Nanobody mutations at the surface of a DUF985 protein

Our starting design is a 120-residue nanobody that lays its long CDR3 loop across a DUF985 domain-containing protein from Collimonas.

Target: MIFYLLPAEAISSWHSLKDTREVFKQISGASLFIPKIDASGHWRSEEEASYENDVVIEKNKAAGFGDWFGAYPNGEYGLVTCECRGPFEFAKFKIATPENLSDFHRQNPERQHMIDKLAPKSS

Starting nanobody: QVQLQESGGGLVQAGGSLRLSCAASGSTSGINFRGWYRQAPGKEREQVAGIDRRDKTDYADSVKGRFTISRDNDTVYLQMNSLKPEDTAVYYCAAIVFGRDFPGLFTFYWGQGTQVTVSS

The predicted pose of the binder on its target:
């Protein structure tokens, strides 16, 4: 179980999971927004990890990666947990590339700010 | 924020060796994972090797036994031996940062890439 202390500007970058599970729970302070883009690059939804609703991101052993998702807090400091199945494994995560981001932008013109907000950083 | 700088790419004949380096600078204390990825023309970027803060390593099946990832402070290396033409790609280093005082959500960083070309 991992505890996240997230200031207002904190983010989790766009990524996707395979053969694993992440559960986000609000512990105190700000809730956590979790926007999603489907595997084909289209905007799907934005979920909220709140006192009343845990957010579960799960992909079974079936082939392939799931939805792209990221996260950001709803306001000032939030304390959340992320329970992950097993230790971090390199092969179970796909990090959004510049090519993925370009595709997200092309397919979702109305979501440009959110796509940029959660983009992996570049030097 | 973290800056990543790759170096060590180049042209090499099949069977040869190269050593890539990825120096990290900036706010590096939160880096929990470093990795190497590669992207051949017309293909998706693929994972090659990774190393965590406890120096546990993992490798793609296609490079096991030929490539070795290692870390010395803020610099991560990829020793590439017995290179094949199919290893030709732009190699990118990546970092995953957890938050400062508590583990945060994953903030991912990409380097700019270094070209590796393996000729027959």
């Amino acid at each position: 179980m991992i505890f996240y202390l997230l200031p207002a500007e904190a983010i989790s970058s766009w990524h996707s999971l395979k053969d694993t599970r992440e559960v986000f729970k609000q512990i105190s302070g700000a809730s956590l927004f979790i926007p999603k883009i489907d595997a084909s690059g289209h905007w799907r939804s934005e979920e909220e990890a709140s006192y009343e609703n845990d957010v579960v991101i799960e992909k079974n052993k079936a082939a392939g990666f799931g939805d792209w998702f990221g996260a950001y807090p709803n306001g000032e400091y939030g304390l959340v947990t992320c329970e992950c199945r097993g230790p971090f494994e390199f092969a179970k995560f796909k990090i959004a590339t510049p090519e993925n981001l370009s595709d997200f932008h092309r397919q979702n013109p109305e979501r440009q700010h959110m796509i940029d907000k959660l983009a992996p950083k570049s030097s | 924020q973290v800056q990543l700088q790759e170096s060590g790419g180049g042209l090499v004949q099949a069977g040869g060796s190269l050593r890539l380096s990825c120096a990290a600078s900036g706010s590096t204390s939160g880096i929990n994972f470093r990795g190497w990825y590669r992207q051949a023309p017309g293909k998706e970027r693929e994972q090659v090797a990774g190393i965590d803060r406890r120096d546990k390593t993992d490798y793609a099946d296609s490079v096991k036994g030929r490539f070795t990832i290692s870390r010395d402070n803020d610099t991560v290396y990829l020793q590439m031996n017995s290179l094949k033409p199919e290893d030709t790609a732009v190699y990118y280093c990546a970092a995953i940062v957890f938050g400062r005082d508590f583990p945060g959500l994953f903030t991912f960083y990409w380097g700019q890439g270094t070209q590796v070309t393996v000729s027959s």

Numbering is sequential along each chain, not by an antibody scheme. In CDR3, Leu105 rests on target Tyr4, Leu6, Ser12 and Phe24, while Phe106 and Phe108 flank target His15. Nanobody Phe33, Tyr37 and Gln47 gather around target Phe90, and framework Arg45 forms a salt bridge with target Glu99.

Every structure and binding outcome here is computed, not measured. Each variant mutates the template, meaning the best nanobody so far.

1. Would dropping Leu105Arg with Tyr109Trp mean missing a better binder? Result: No, predicted binding declines. Both positions lie in CDR3, and the variant has no reliable placement on the target. A charged arginine may suit leucine's largely hydrophobic site poorly, but the tryptophan could also be responsible.

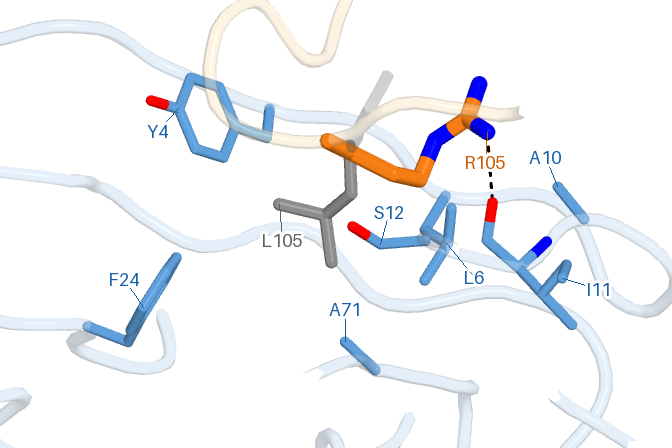
Leu105Arg near target Tyr4, Leu6 and Phe24, with the old side chain gray, the new one orange and target residues blue. Dashes in these pictures mark polar contacts in a single prediction; the description keeps to bonds found in a majority of the models.

2. True or false: Phe102Gly with Phe106Tyr changes binding very little? Result: False; predicted binding improves. CDR3 position 102 trades packing on target Phe3 for a backbone hydrogen bond to target Tyr4. Tyr106 keeps its hold on target His15 and Phe93, adds Phe88, and hydrogen-bonds to Ser12 and Glu22. A ring tipped with a hydroxyl plausibly suits this mixed aromatic and polar site, though either mutation may drive the gain. Both enter the template.

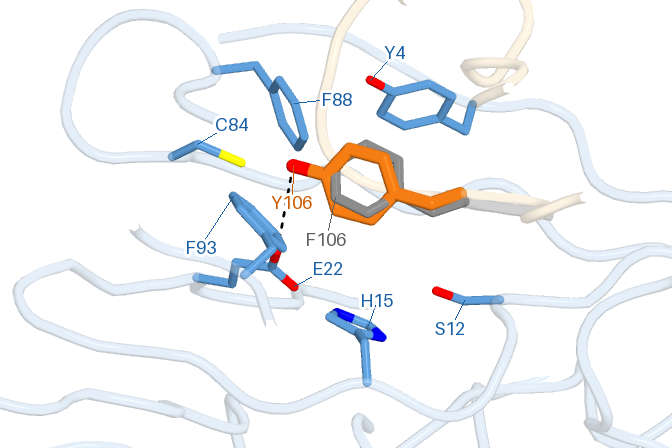
Phe106Tyr with target His15, Glu22, Phe88 and Phe93.

3. Which binds more tightly, the template or Gly102Ile with Tyr109Asp? Result: The template is predicted to. Ile102 packs against target Ile2 and Tyr4 but gives up the backbone hydrogen bond. Asp109 only grazes target Lys121, where tyrosine packed, so an opposite charge seems no automatic substitute for a ring.

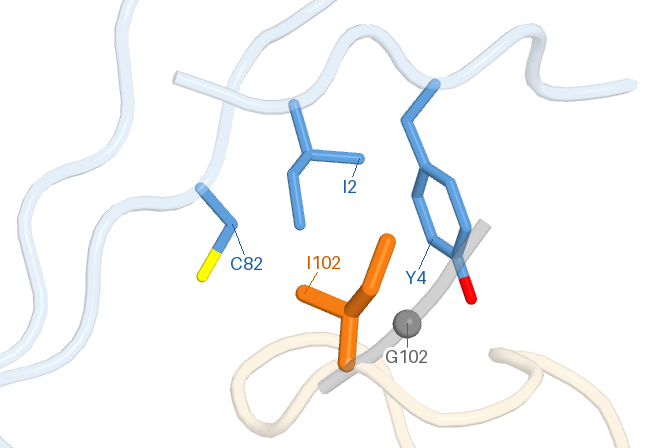
Gly102Ile beside target Ile2, Tyr4 and Cys82.

4. Is a better binder lost by discarding Gly104Tyr with Leu105Val? Result: No, modelled binding weakens. The shorter Val105 keeps target Leu6 but loses Tyr4 and Phe24. Tyr104 makes only glancing contacts, and nanobody residues 102 and 103 lose their hydrogen bonds to target Tyr4. The loop may need both glycine's compactness and leucine's reach.

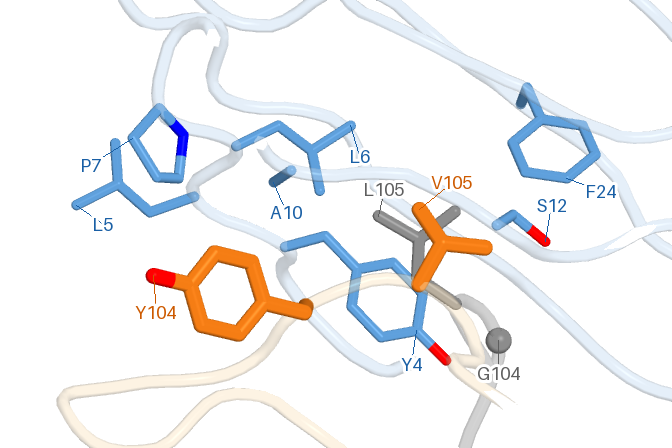
Leu105Val and Gly104Tyr near target Tyr4, Leu6 and Phe24.

5. True or false: Asp101Ser with Tyr106Leu leaves binding much the same? Result: False; predicted binding deteriorates. Ser101 in CDR3 stays on target Ile2 and adds a hydrogen bond to the Phe3 backbone. Leu106 keeps its backbone bonds but loses target Phe88, Phe93 and Glu22, suggesting that this site wants an aromatic ring.

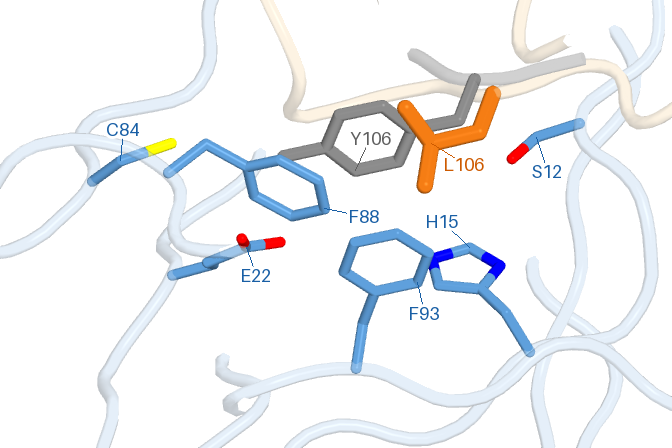
Tyr106Leu among target His15, Glu22, Phe88 and Phe93.

6. Compare Gly99Lys plus Tyr109Gln with the template: which holds the target better? Result: The template, by prediction. Like glycine, CDR3 Lys99 hardly meets target Tyr4. Gln109 keeps target Lys121 and gains hydrogen bonds to Ser122 and Ser123, while nanobody Thr107 leaves Lys121. These contacts do not readily explain the decline.

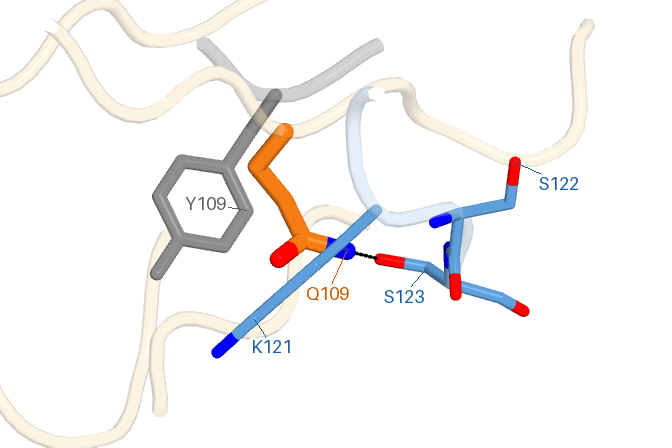
Tyr109Gln beside target Lys121, Ser122 and Ser123.

7. If we set aside Asp101His with Phe108Asp, do we miss an improvement? Result: No, predicted binding falls sharply. His101 still packs on target Ile2. Asp108 hydrogen-bonds to target Ser13 and touches Pro120, but loses His15, Ile95 and the backbone pairing with Lys121, and the nanobody shifts. A small charged group probably cannot fill the ring's space.

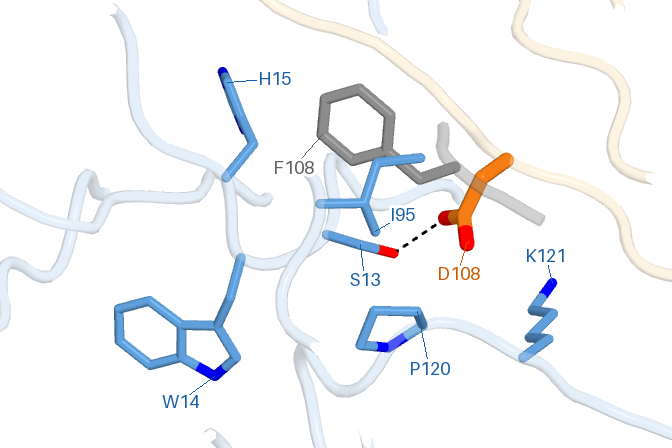
Phe108Asp with target Ser13, His15, Ile95 and Pro120.

8. True or false: Tyr106Phe with Phe108Trp makes little difference? Result: False; computed binding worsens. Back as phenylalanine, residue 106 loses target Phe88 and its hydrogen bonds to Ser12 and Glu22. The larger Trp108 gains target Trp14 but loses His15 and a hydrogen bond to Ser13. Staying aromatic is apparently not enough.

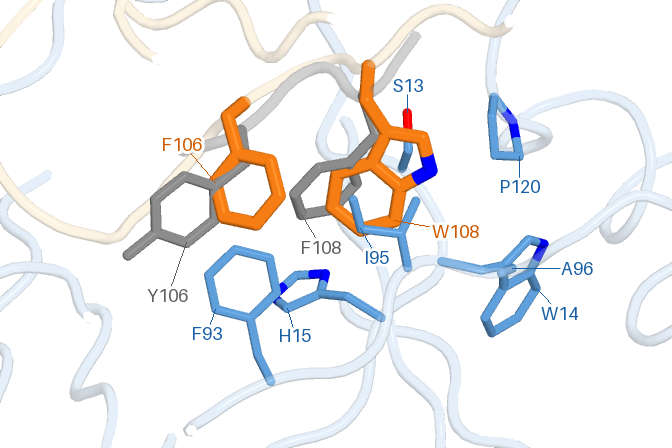
Phe108Trp and Tyr106Phe near target Ser13, Trp14, His15 and Phe93.

9. Which is tighter, Gly104Glu with Tyr109Trp or the template? Result: The prediction favors the template. Trp109 packs on target Lys121 as tyrosine does. Glu104 merely brushes target Tyr4, and residues 102 and 103 of the loop again lose their bonds to it. As with Tyr104, a side chain here may disturb the loop's fit.

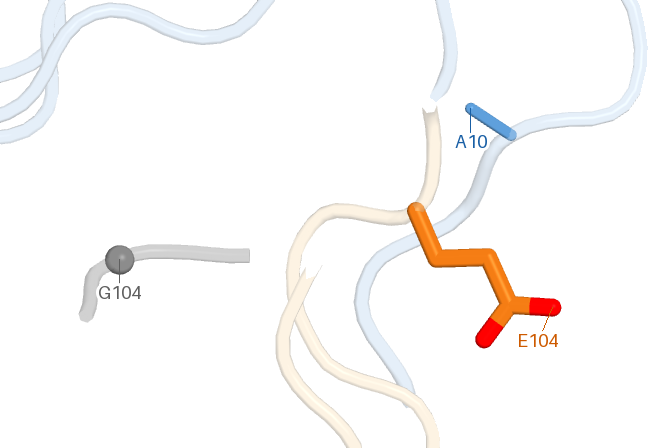
Gly104Glu near target Ala10, with the old nanobody laid onto the new pose.

10. Would skipping Tyr106His with Phe108Asp cost us a better binder? Result: No, binding is expected to decline. His106 hydrogen-bonds to target Tyr4, Ser12 and Ser13 but loses Phe88 and Glu22. Asp108 again gives up target His15 and Lys121, and the pose moves. The new polar contacts seem not to repay the lost packing.

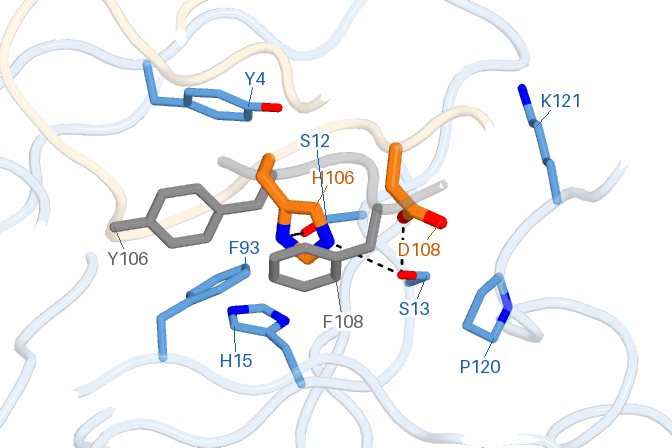
Tyr106His and Phe108Asp with target Ser12, Ser13, His15 and Phe93.

11. True or false: Phe98Trp with Phe108Leu hardly alters binding? Result: False; predicted binding is far weaker. No dependable pose emerges. In the template, CDR3 Phe98 packs on target Phe88, and Phe108 spans target Ser13, His15, Ile95 and Pro120. Tryptophan may crowd the first site, or leucine underfill the second.

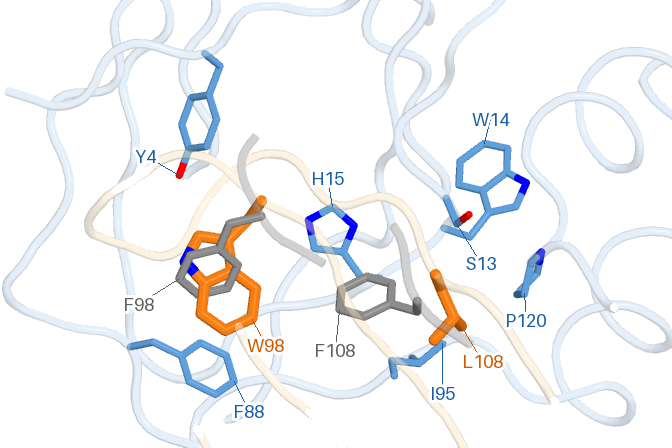
Phe108Leu and Phe98Trp near target His15, Phe88, Ile95 and Pro120.

12. Does Asp101Tyr with Phe108Pro bind more tightly, or does the template? Result: The template, by a wide predicted margin. The variant's placement is uncertain, including whether Tyr101 keeps target Ile2. Proline lacks both the aromatic ring and a backbone NH, so it could plausibly disrupt the packing and hydrogen bonding at 108.

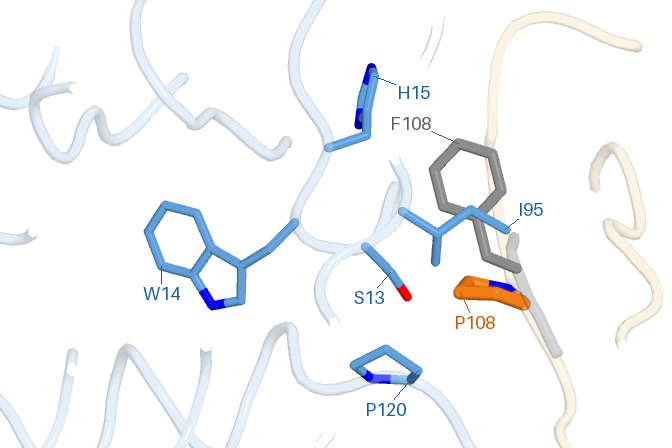
Phe108Pro near target Ser13, His15, Ile95 and Pro120.

13. Do we overlook a better binder by omitting Gly35Glu with Phe108Leu? Result: No, modelled binding drops steeply. Gly35 in CDR1 has no steady target contact, and the variant finds no convincing pose. Two such outcomes with Leu108 cast suspicion on it, though neither tests it alone.

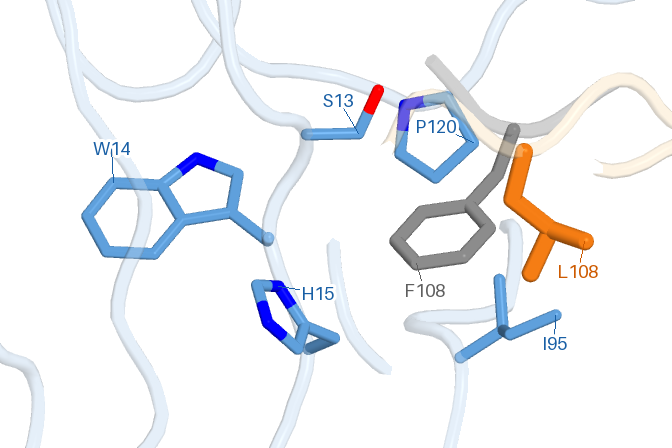
Phe108Leu near target His15, Ile95 and Pro120, with the variant laid onto the earlier design's pose.

14. True or false: Asp58Phe with Phe108Tyr has little effect? Result: False; predicted binding strengthens. In CDR2, Phe58 packs on target Phe90 and Ala91, where aspartate made no steady contact. Tyr108 loses target His15 and its bonds to Ser13 and Lys121, but keeps Ile95 and Pro120 and hydrogen-bonds to the backbones of Trp14 and Ala96. Its hydroxyl may anchor the ring, although the credit cannot be divided. Both mutations join the template.

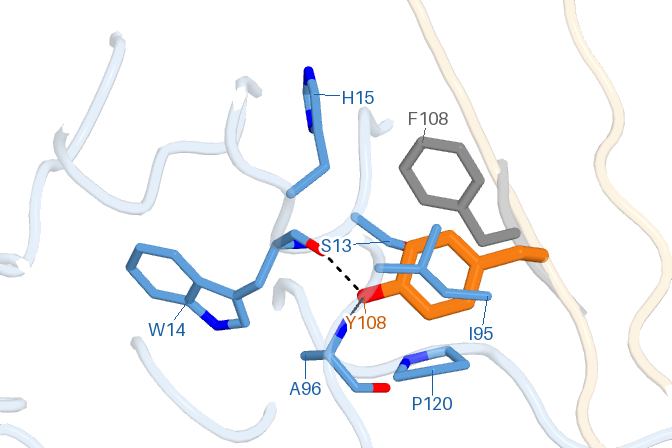
Phe108Tyr with target Trp14, Ile95, Ala96 and Pro120.

15. Between Leu105Thr with Thr107Val and the template, which binds better? Result: The template is predicted to be much tighter. Thr105 leaves target Tyr4 and Ser12 for Leu6 and Ala10, while Val107 gains packing on target Lys121. Neighboring Tyr108 loses its bonds to target Trp14 and Ala96 and returns to His15. Shortening 105 may unsettle this whole CDR3 stretch.

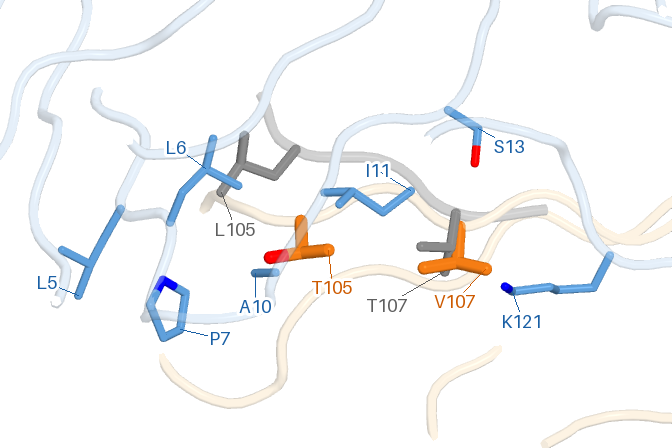
Leu105Thr and Thr107Val near target Leu6, Ala10 and Lys121, with the old nanobody laid onto the new pose.

16. Would leaving out Gly104Ser with Thr107Ile forfeit an improvement? Result: No, computed binding is far poorer. Both positions touch the target only lightly, before and after. Yet the pose shifts, Phe58 loses target Ala91, and Tyr108 loses its bond to target Trp14. These positions may matter through loop shape more than direct contact.

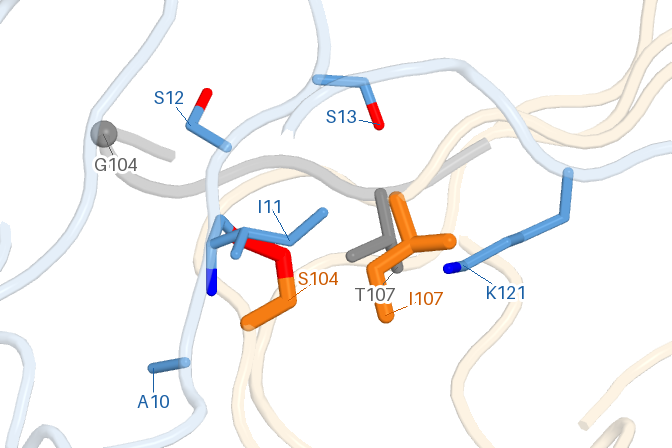
Gly104Ser and Thr107Ile near target Ala10, Ile11, Ser13 and Lys121, with the old nanobody laid onto the new pose.

17. True or false: Phe58Gln with Gly99Asp leaves binding nearly unchanged? Result: False; predicted binding improves. Gln58 gives up target Ala91 but still packs on Phe90 and now hydrogen-bonds to its backbone, which an amide can do and a phenyl ring cannot. Asp99 packs on target Tyr4, which glycine only skimmed. Either may help, and both are carried forward.

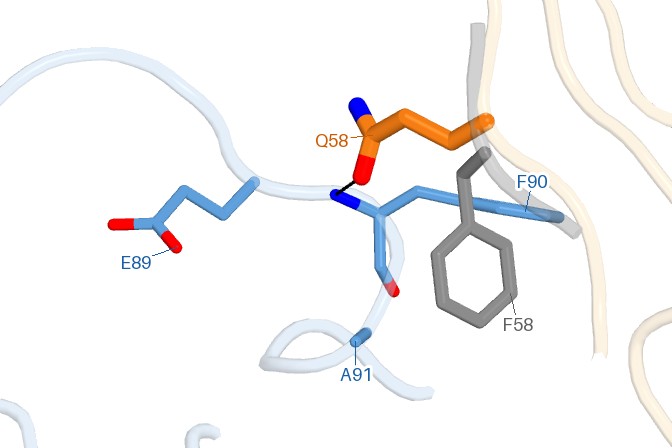
Phe58Gln beside target Glu89, Phe90 and Ala91.

The best design overall is variant 17, carrying Asp58Gln, Gly99Asp, Phe102Gly, Phe106Tyr and Phe108Tyr. It is predicted to bind far better than the start, with a confidently modelled interface.

Final nanobody: QVQLQESGGGLVQAGGSLRLSCAASGSTSGINFRGWYRQAPGKEREQVAGIDRRDKTQYADSVKGRFTISRDNDTVYLQMNSLKPEDTAVYYCAAIVFDRDGPGLYTYYWGQGTQVTVSS

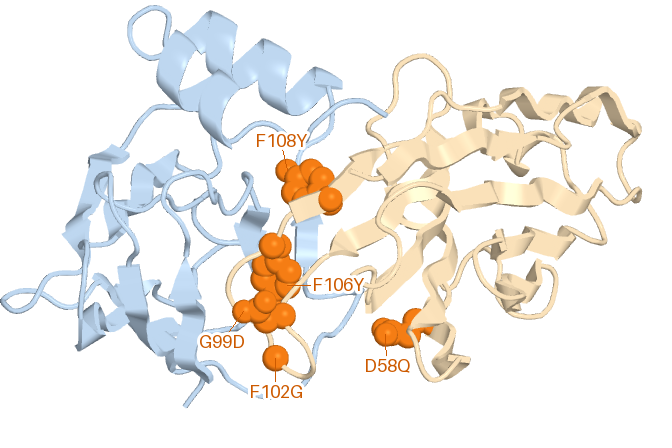
The final complex, with the target pale blue, the nanobody pale orange and side chains that differ from the start as orange spheres.

So what does this target want? Mutations always come in pairs here, so each preference is an inference. The predictions favor two CDR3 tyrosines: Tyr106 against target His15, Phe88 and Phe93, and Tyr108 against target Ile95 and Pro120, bonding to the Trp14 and Ala96 backbones. They favor leucine's reach at 105 toward target Tyr4 and Leu6, glycine at 102 and 104, threonine at 107 and tyrosine at 109. Gln58 beside target Phe90 and Asp99 beside target Tyr4 complete the design, while nanobody Phe33, Tyr37, Arg45, Gln47 and Trp110 supply contacts throughout but are never varied.

The predictions disfavor nonaromatic residues or tryptophan at 108, leucine or histidine at 106, shorter or charged residues at 105, and added side chains at 104. Extra hydrogen bonds appear most useful when the surrounding packing survives.